Designing a minibinder against a bacterial deaminase-reductase domain protein

The target is a bacterial bifunctional deaminase-reductase C-terminal domain-containing protein.

Target sequence: MRKISLFIAMSLDGYIADSKGSVDWLKGQGNDNENIDVYSEFVKNIDTILMGWNTYHQVVTELSPKEWVYNDFTTYVITHNEQTSSEKIRFVNMDPAYLIKSLKQKSGKDIWICGGANLIQQLVNEDLIDCYYITIVPILLGAGIRLFENAKQEIRLRLIHTRSYNGMTDLIYERLDNAIILS

Starting binder sequence: DDELLTDEEVDEMIDIFSRYGHYGLRYMRKLLSKMPEERIEEIAERFKDKNPPLYRLAKAVLEEAKER

All structures here are computed models of binder and target, and all binding outcomes are predictions rather than measurements.

Step 1. What do I16→W and Y23→V do to the starting binder? Result: The pair is predicted to impair binding. In helix 1, tryptophan keeps isoleucine's contacts with target K27 and M168 but loses L26. In helix 2, valine gives up tyrosine's contact with target I16 and only grazes V23 and L26. Poorer nonpolar packing at either site could be responsible.

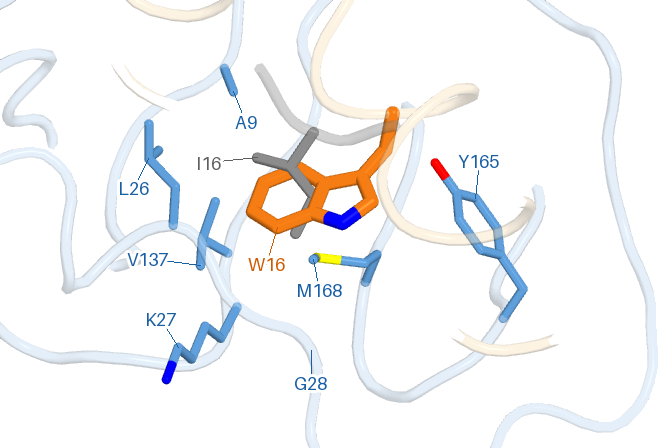
Binder I16→W near target L26, K27 and M168, with the old side chain gray, the new one orange and target residues blue. Throughout, dashed lines are the polar contacts of just the one model drawn; the discussion ignores those that don't recur across predictions.

Step 2. How does the starting binder fare with R19→M and L25→R? Result: Predicted binding is weaker, and the pose shifts. Methionine in helix 1 lies against target F7, I8 and A9 but cannot replace arginine's hydrogen bonds to T135 and Y165 or its salt bridge to D170. The new arginine in helix 2 hydrogen bonds to target Y70, yet brings charge beside nonpolar V59 and L63, a possible cost.

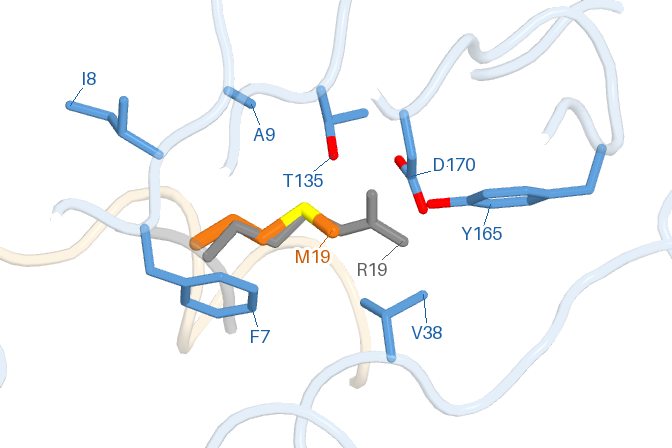
Binder R19→M among target F7, T135, Y165 and D170.

Step 3. What follows from E12→P, P53→K and L57→A? Result: These swaps are predicted to be severely deleterious, and no reliable placement of the binder emerges. E12 had hydrogen bonded to target G28 and N166, while P53 and L57 in helix 4 covered target Y39, V69, Y70 and L63. Proline may disrupt helix 1, and the other swaps may spoil hydrophobic packing, but new contacts cannot be assessed.

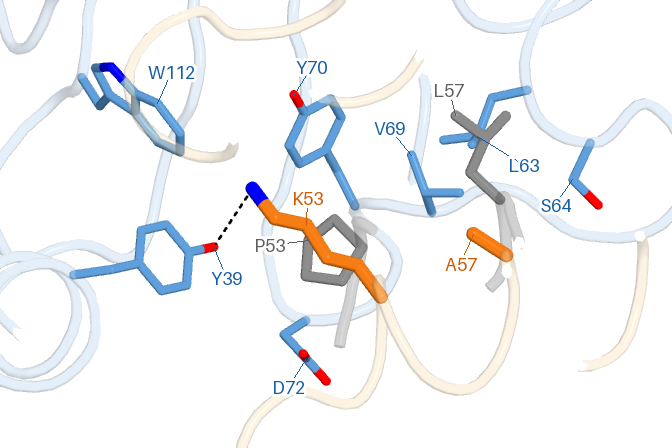
Binder P53→K and L57→A near target Y39, L63, V69 and Y70.

Step 4. What about Y20→Q and G21→A, where helix 1 ends and a loop begins? Result: The pair is predicted to strengthen binding greatly and is carried forward as the current lead. Tyrosine rested against target A9, I16 and L26; glutamine hydrogen bonds to the backbone of target A9 and I16 while still touching L26. Alanine meets target C114, which glycine only brushed. Satisfying backbone groups and filling a small gap may both help, even though binder R19 loses its salt bridge to target D170.

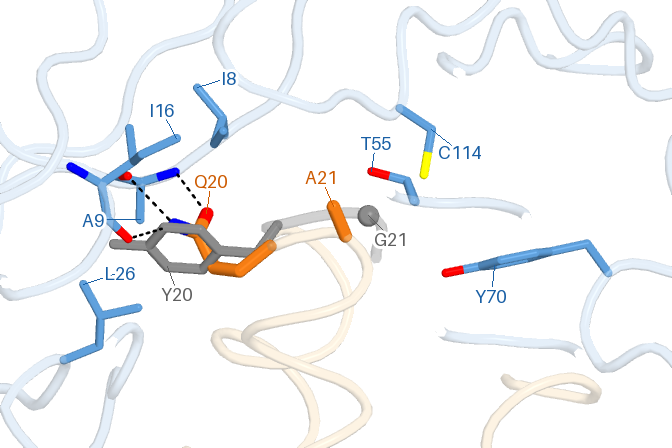
Binder Y20→Q and G21→A beside target A9, I16, L26 and C114.

Step 5. How does the current lead respond to R19→E and A21→P? Result: Predicted binding is much weaker. Glutamate keeps a hydrogen bond to target T135 but puts negative charge near D170, where repulsion is likely. Proline touches target W112 in place of C114 and may constrain the binder's loop. Binder D15 also loses its hold on target V38.

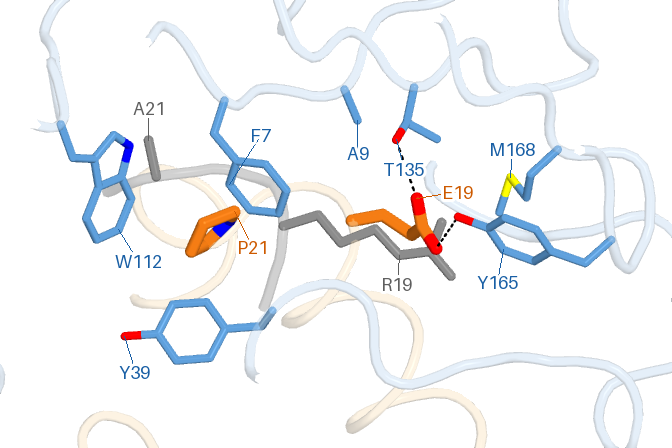
Binder R19→E and A21→P near target A9, W112 and T135, with the old binder laid onto the new pose.

Step 6. What comes of E12→Q and E63→D? Result: The pair is predicted to be neutral, so the lead is unchanged. Glutamine in helix 1 keeps the hydrogen bond to target N166 and bonds to the backbone of D32 instead of G28, suggesting that charge is dispensable here. Binder position 63, in helix 4, had little target contact to lose.

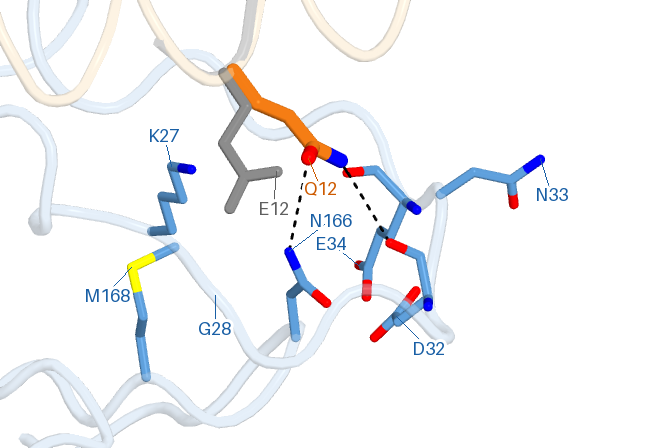
Binder E12→Q near target G28, D32 and N166.

Step 7. What is the effect of D15→N, H22→V and E63→K? Result: Together they are predicted to weaken binding. Asparagine in helix 1 keeps a backbone hydrogen bond with target Y39 but trades V38 for I36. Valine in helix 2 still touches target T55 and Q58 but cannot hydrogen bond to them as histidine did, a plausible cost. The lysine makes no lasting target contact.

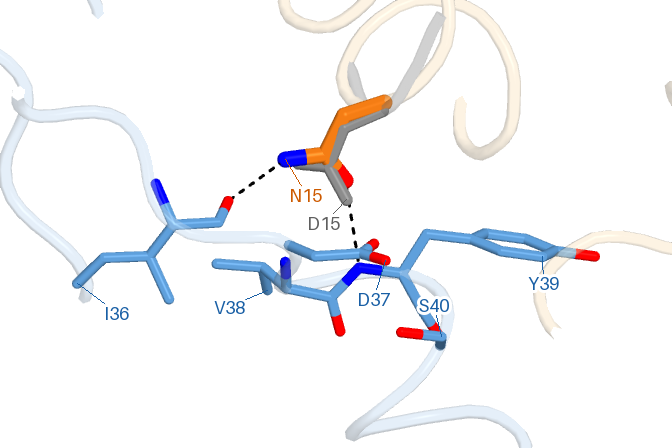
Binder D15→N beside target I36, D37, V38 and Y39.

Step 8. How does the lead take R19→Y, K50→R and R56→K? Result: The combination is predicted to be very harmful. Tyrosine hydrogen bonds to target T135 and Y165, but binder D15 loses its bonds to the backbone of target V38 and Y39. R50 in helix 3 preserves the salt bridge to target D37. K56 in helix 4 keeps the bridge to target D72 but loses the one to E67 and a hydrogen bond to V69. These polar losses may outweigh the gains.

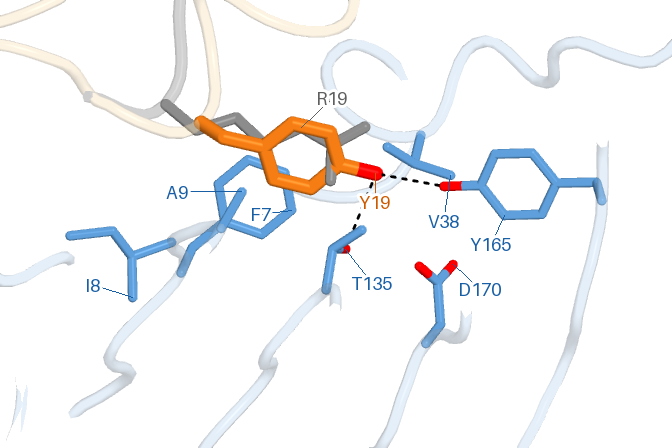
Binder R19→Y among target F7, V38, T135 and Y165.

Step 9. What happens with E8→R, S18→N and Y23→K? Result: They are predicted to impair binding. In helix 1, arginine gains a hydrogen bond to the backbone of target N33, and asparagine touches target Y39 as serine did. Lysine scarcely reaches target A17, whereas tyrosine covered A17, G21 and I145. Losing that broad ring surface is a likely contributor.

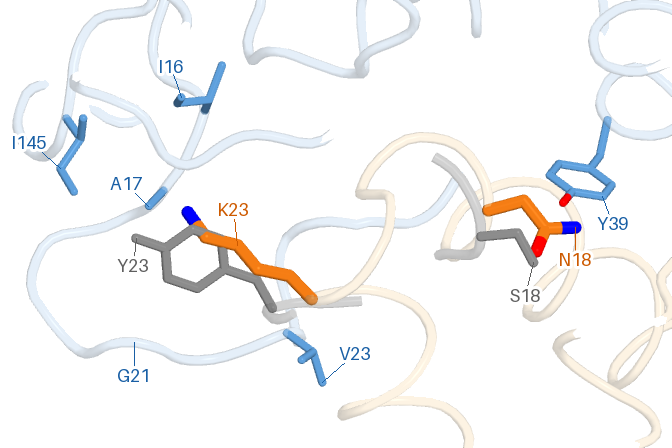
Binder Y23→K and S18→N near target A17, G21, I145 and Y39.

Step 10. Where do I16→A, L25→R and R56→Y take the lead? Result: Predicted binding is far weaker, and the binder's position becomes too uncertain to read contacts. The swaps shrink a side chain that touched target L26 and M168, put charge in one that touched V59, L63 and Y70, and remove the charge that paired with E67 and D72. Any of these could matter.

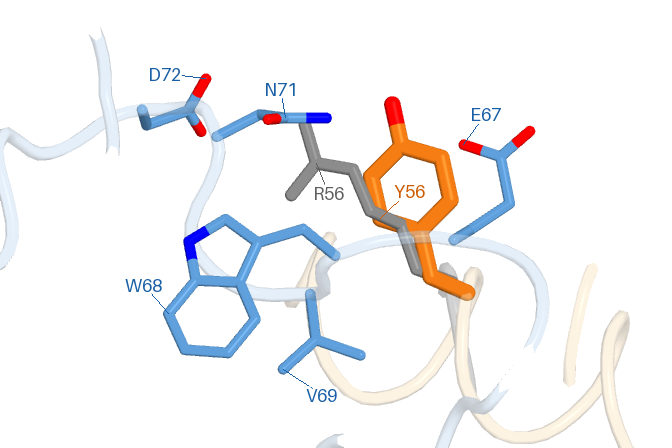
Binder R56→Y near target E67, V69 and D72.

Step 11. What do R56→L and L57→F do in helix 4? Result: The pair is predicted to be deleterious. Leucine still rests against target E67 and V69 but forms no salt bridges to E67 or D72. Phenylalanine adds contact with target S64 and V69, while binder L25 loses target Y70. The added nonpolar surface apparently cannot make up for these losses.

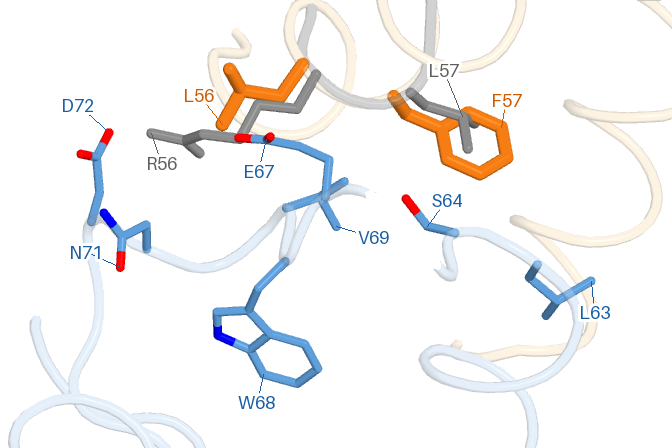
Binder R56→L and L57→F near target S64, E67, V69 and D72.

Step 12. What about L25→A and R29→K in helix 2? Result: These swaps are predicted to weaken binding. Lysine keeps arginine's hydrogen bond to the backbone of target L63 and adds one to E62. Alanine only skims target L63, where leucine reached V59, L63 and Y70, so an underfilled hydrophobic patch seems the likelier cause.

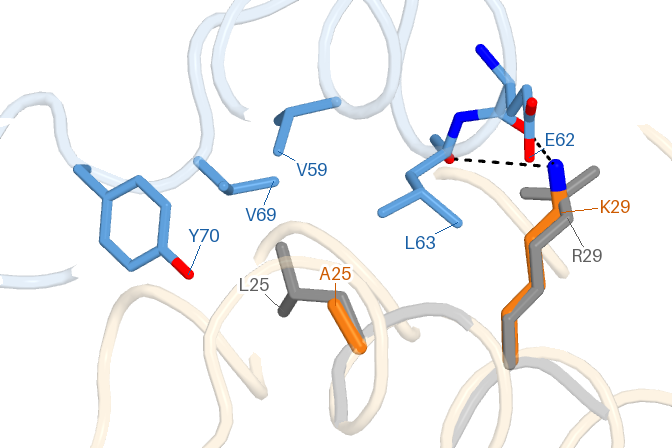
Binder R29→K and L25→A beside target V59, E62, L63 and Y70.

Step 13. How does the lead fare with I16→V, F17→S and Y23→S? Result: A large loss of binding strength is predicted. Valine retains contact with target L26 and M168. Serine at binder position 17 abandons target V23 and L26, and serine at 23 leaves A17, G21 and I145. Replacing the rings with small polar groups probably removes important buried surface.

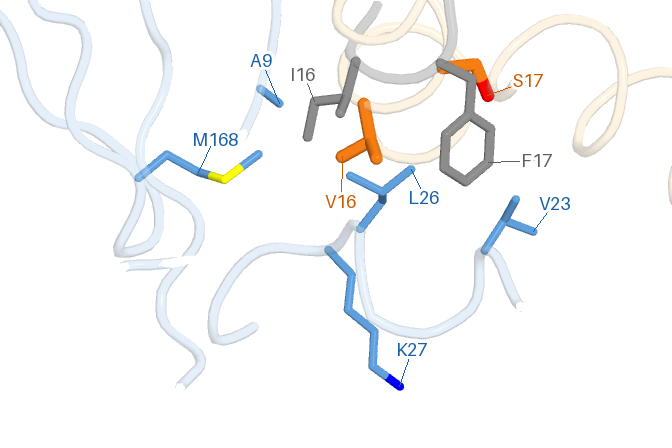
Binder I16→V and F17→S near target V23, L26 and M168.

Step 14. What follows from E8→R, Y27→N and P53→V? Result: The set is predicted to improve binding and is carried forward as the current lead. R8 now lies against target E34. In helix 2, asparagine hydrogen bonds to target D24 and the backbone of V23, residues that tyrosine merely touched. Valine keeps proline's contacts with target V69 and Y70, and binder K30 gains a salt bridge to target D24. The new polar contacts may explain the gain, though no swap is isolated.

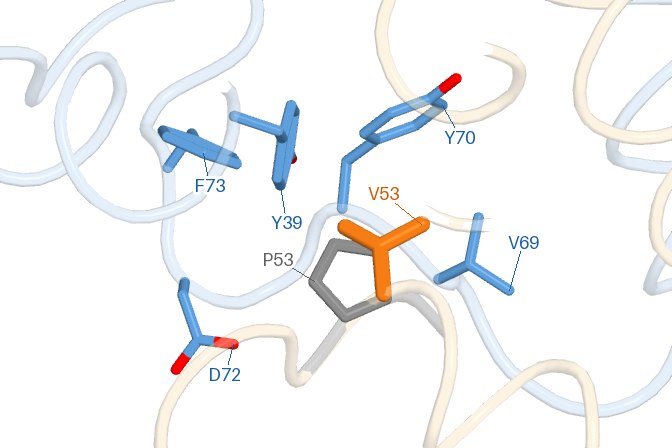
Binder P53→V beside target Y39, V69 and Y70.

Step 15. What do R19→D, Y23→I and N27→Y do to this lead? Result: They are predicted to be strongly deleterious. Aspartate loses the hydrogen bond to target T135, and isoleucine touches target V23 instead of A17, G21 and I145. Restoring tyrosine at binder position 27 removes the hydrogen bonds to target V23 and D24. Each site gives something up, so the cost may be shared.

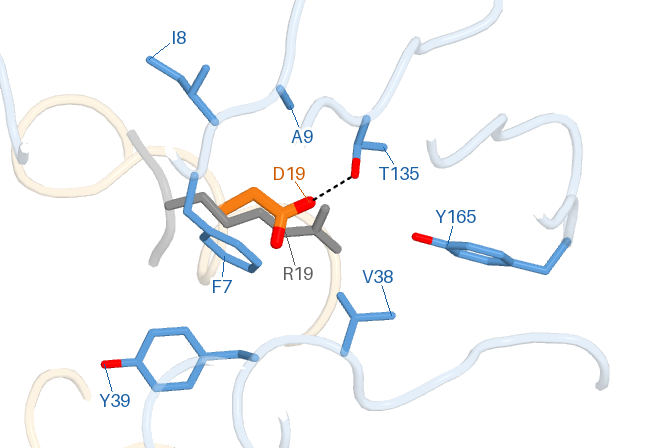
Binder R19→D among target F7, I8, V38 and T135.

Step 16. What comes of F17→P, A21→Q and V53→L? Result: Predicted binding is much weaker. Proline loses target V23, hardly reaches L26 and may distort helix 1. Glutamine hydrogen bonds to the backbone of target C114 and extends to G115 and G116, while leucine keeps contact with target V69 and Y70. Losing the ring is a plausible cause, although glutamine's bulk may also matter.

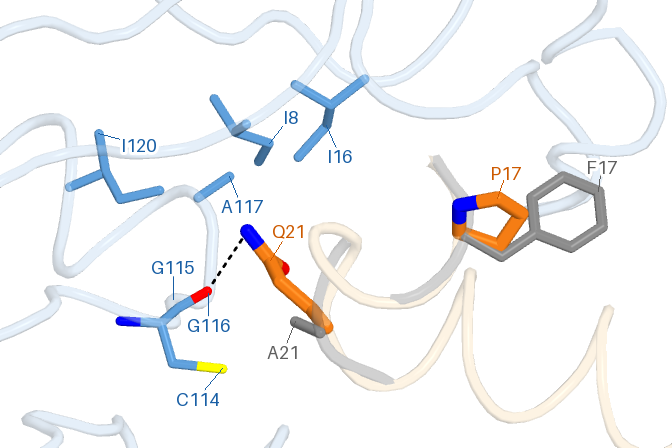
Binder A21→Q and F17→P, with target I8, C114, G115 and G116.

Step 17. What is the effect of R19→F and E63→K? Result: The pair is predicted to impair binding severely. Phenylalanine nestles among target F7, A9, V38 and T135 but cannot hydrogen bond to T135, and binder E12 loses target I36, N166 and M168. Lysine gains a salt bridge to target E67, which apparently cannot offset the disturbance along helix 1.

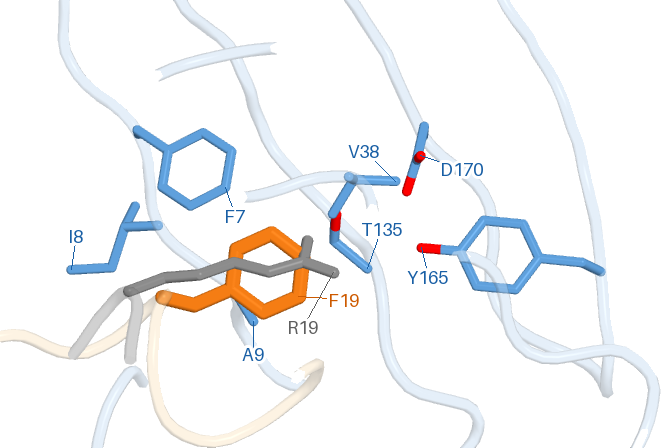
Binder R19→F among target F7, A9, V38 and T135.

Step 18. How does the lead respond to R26→K and K50→F? Result: These swaps are predicted to be very harmful. Lysine in helix 2 still touches target L63 but loses arginine's hydrogen bond to Q58 and salt bridge to E62. Phenylalanine keeps the backbone hydrogen bond to target S40 but forfeits the bridge to D37. Lost pairing with the target's acidic side chains probably contributes.

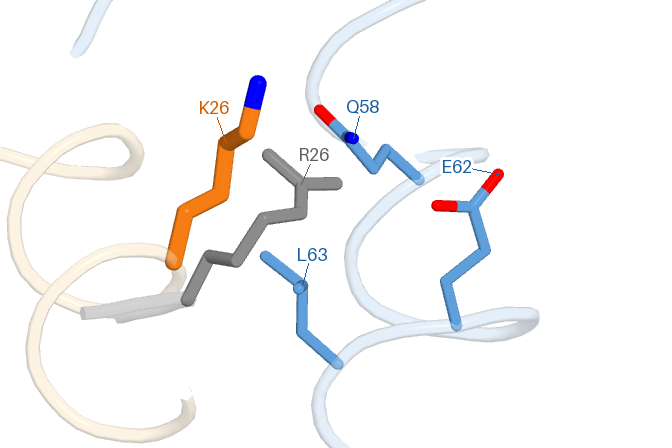
Binder R26→K beside target Q58, E62 and L63.

The best design overall comes from step 14 and carries E8→R, Y20→Q, G21→A, Y27→N and P53→V. Its interface is modeled with confidence, and its predicted binding is far stronger than the starting binder's.

Final binder sequence: DDELLTDREVDEMIDIFSRQAHYGLRNMRKLLSKMPEERIEEIAERFKDKNPVLYRLAKAVLEEAKER

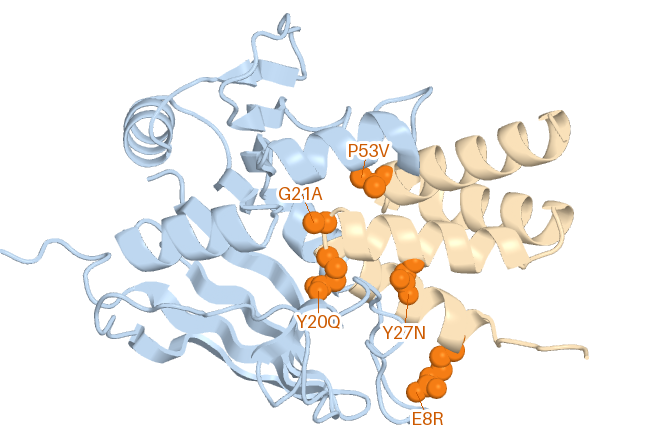
The final complex, with the target pale blue, the binder pale orange and side chains that differ from the start as orange spheres.

What does this target want from a binder? Because the swaps come in groups, preferences at single positions are inferences. The predictions favor glutamine at binder position 20 to hydrogen bond with the backbone of target A9 and I16, followed by a small alanine against target C114. They also favor binder N27 beside target V23 and D24, and the hydrogen bonds from binder D15 to the backbone of target V38 and Y39 and from binder H22 to target T55 and Q58. Binder position 12 appears to accept glutamate or glutamine.

For packing, the predictions favor binder I16 and F17 around target L26, binder Y23 against target A17 and I145, and binder L25 and V53 around target V69 and Y70. For charge, they favor binder R26, K50 and R56 opposite target E62, D37 and the E67/D72 pair, respectively. Binder R19 is worth keeping too: every design replacing it has weaker predicted binding, even when the hydrogen bond to target T135 survives.

The predictions argue against shrinking the aromatic anchors, putting charge at binder position 25, introducing proline into helix 1, or giving up salt bridges for nonpolar bulk.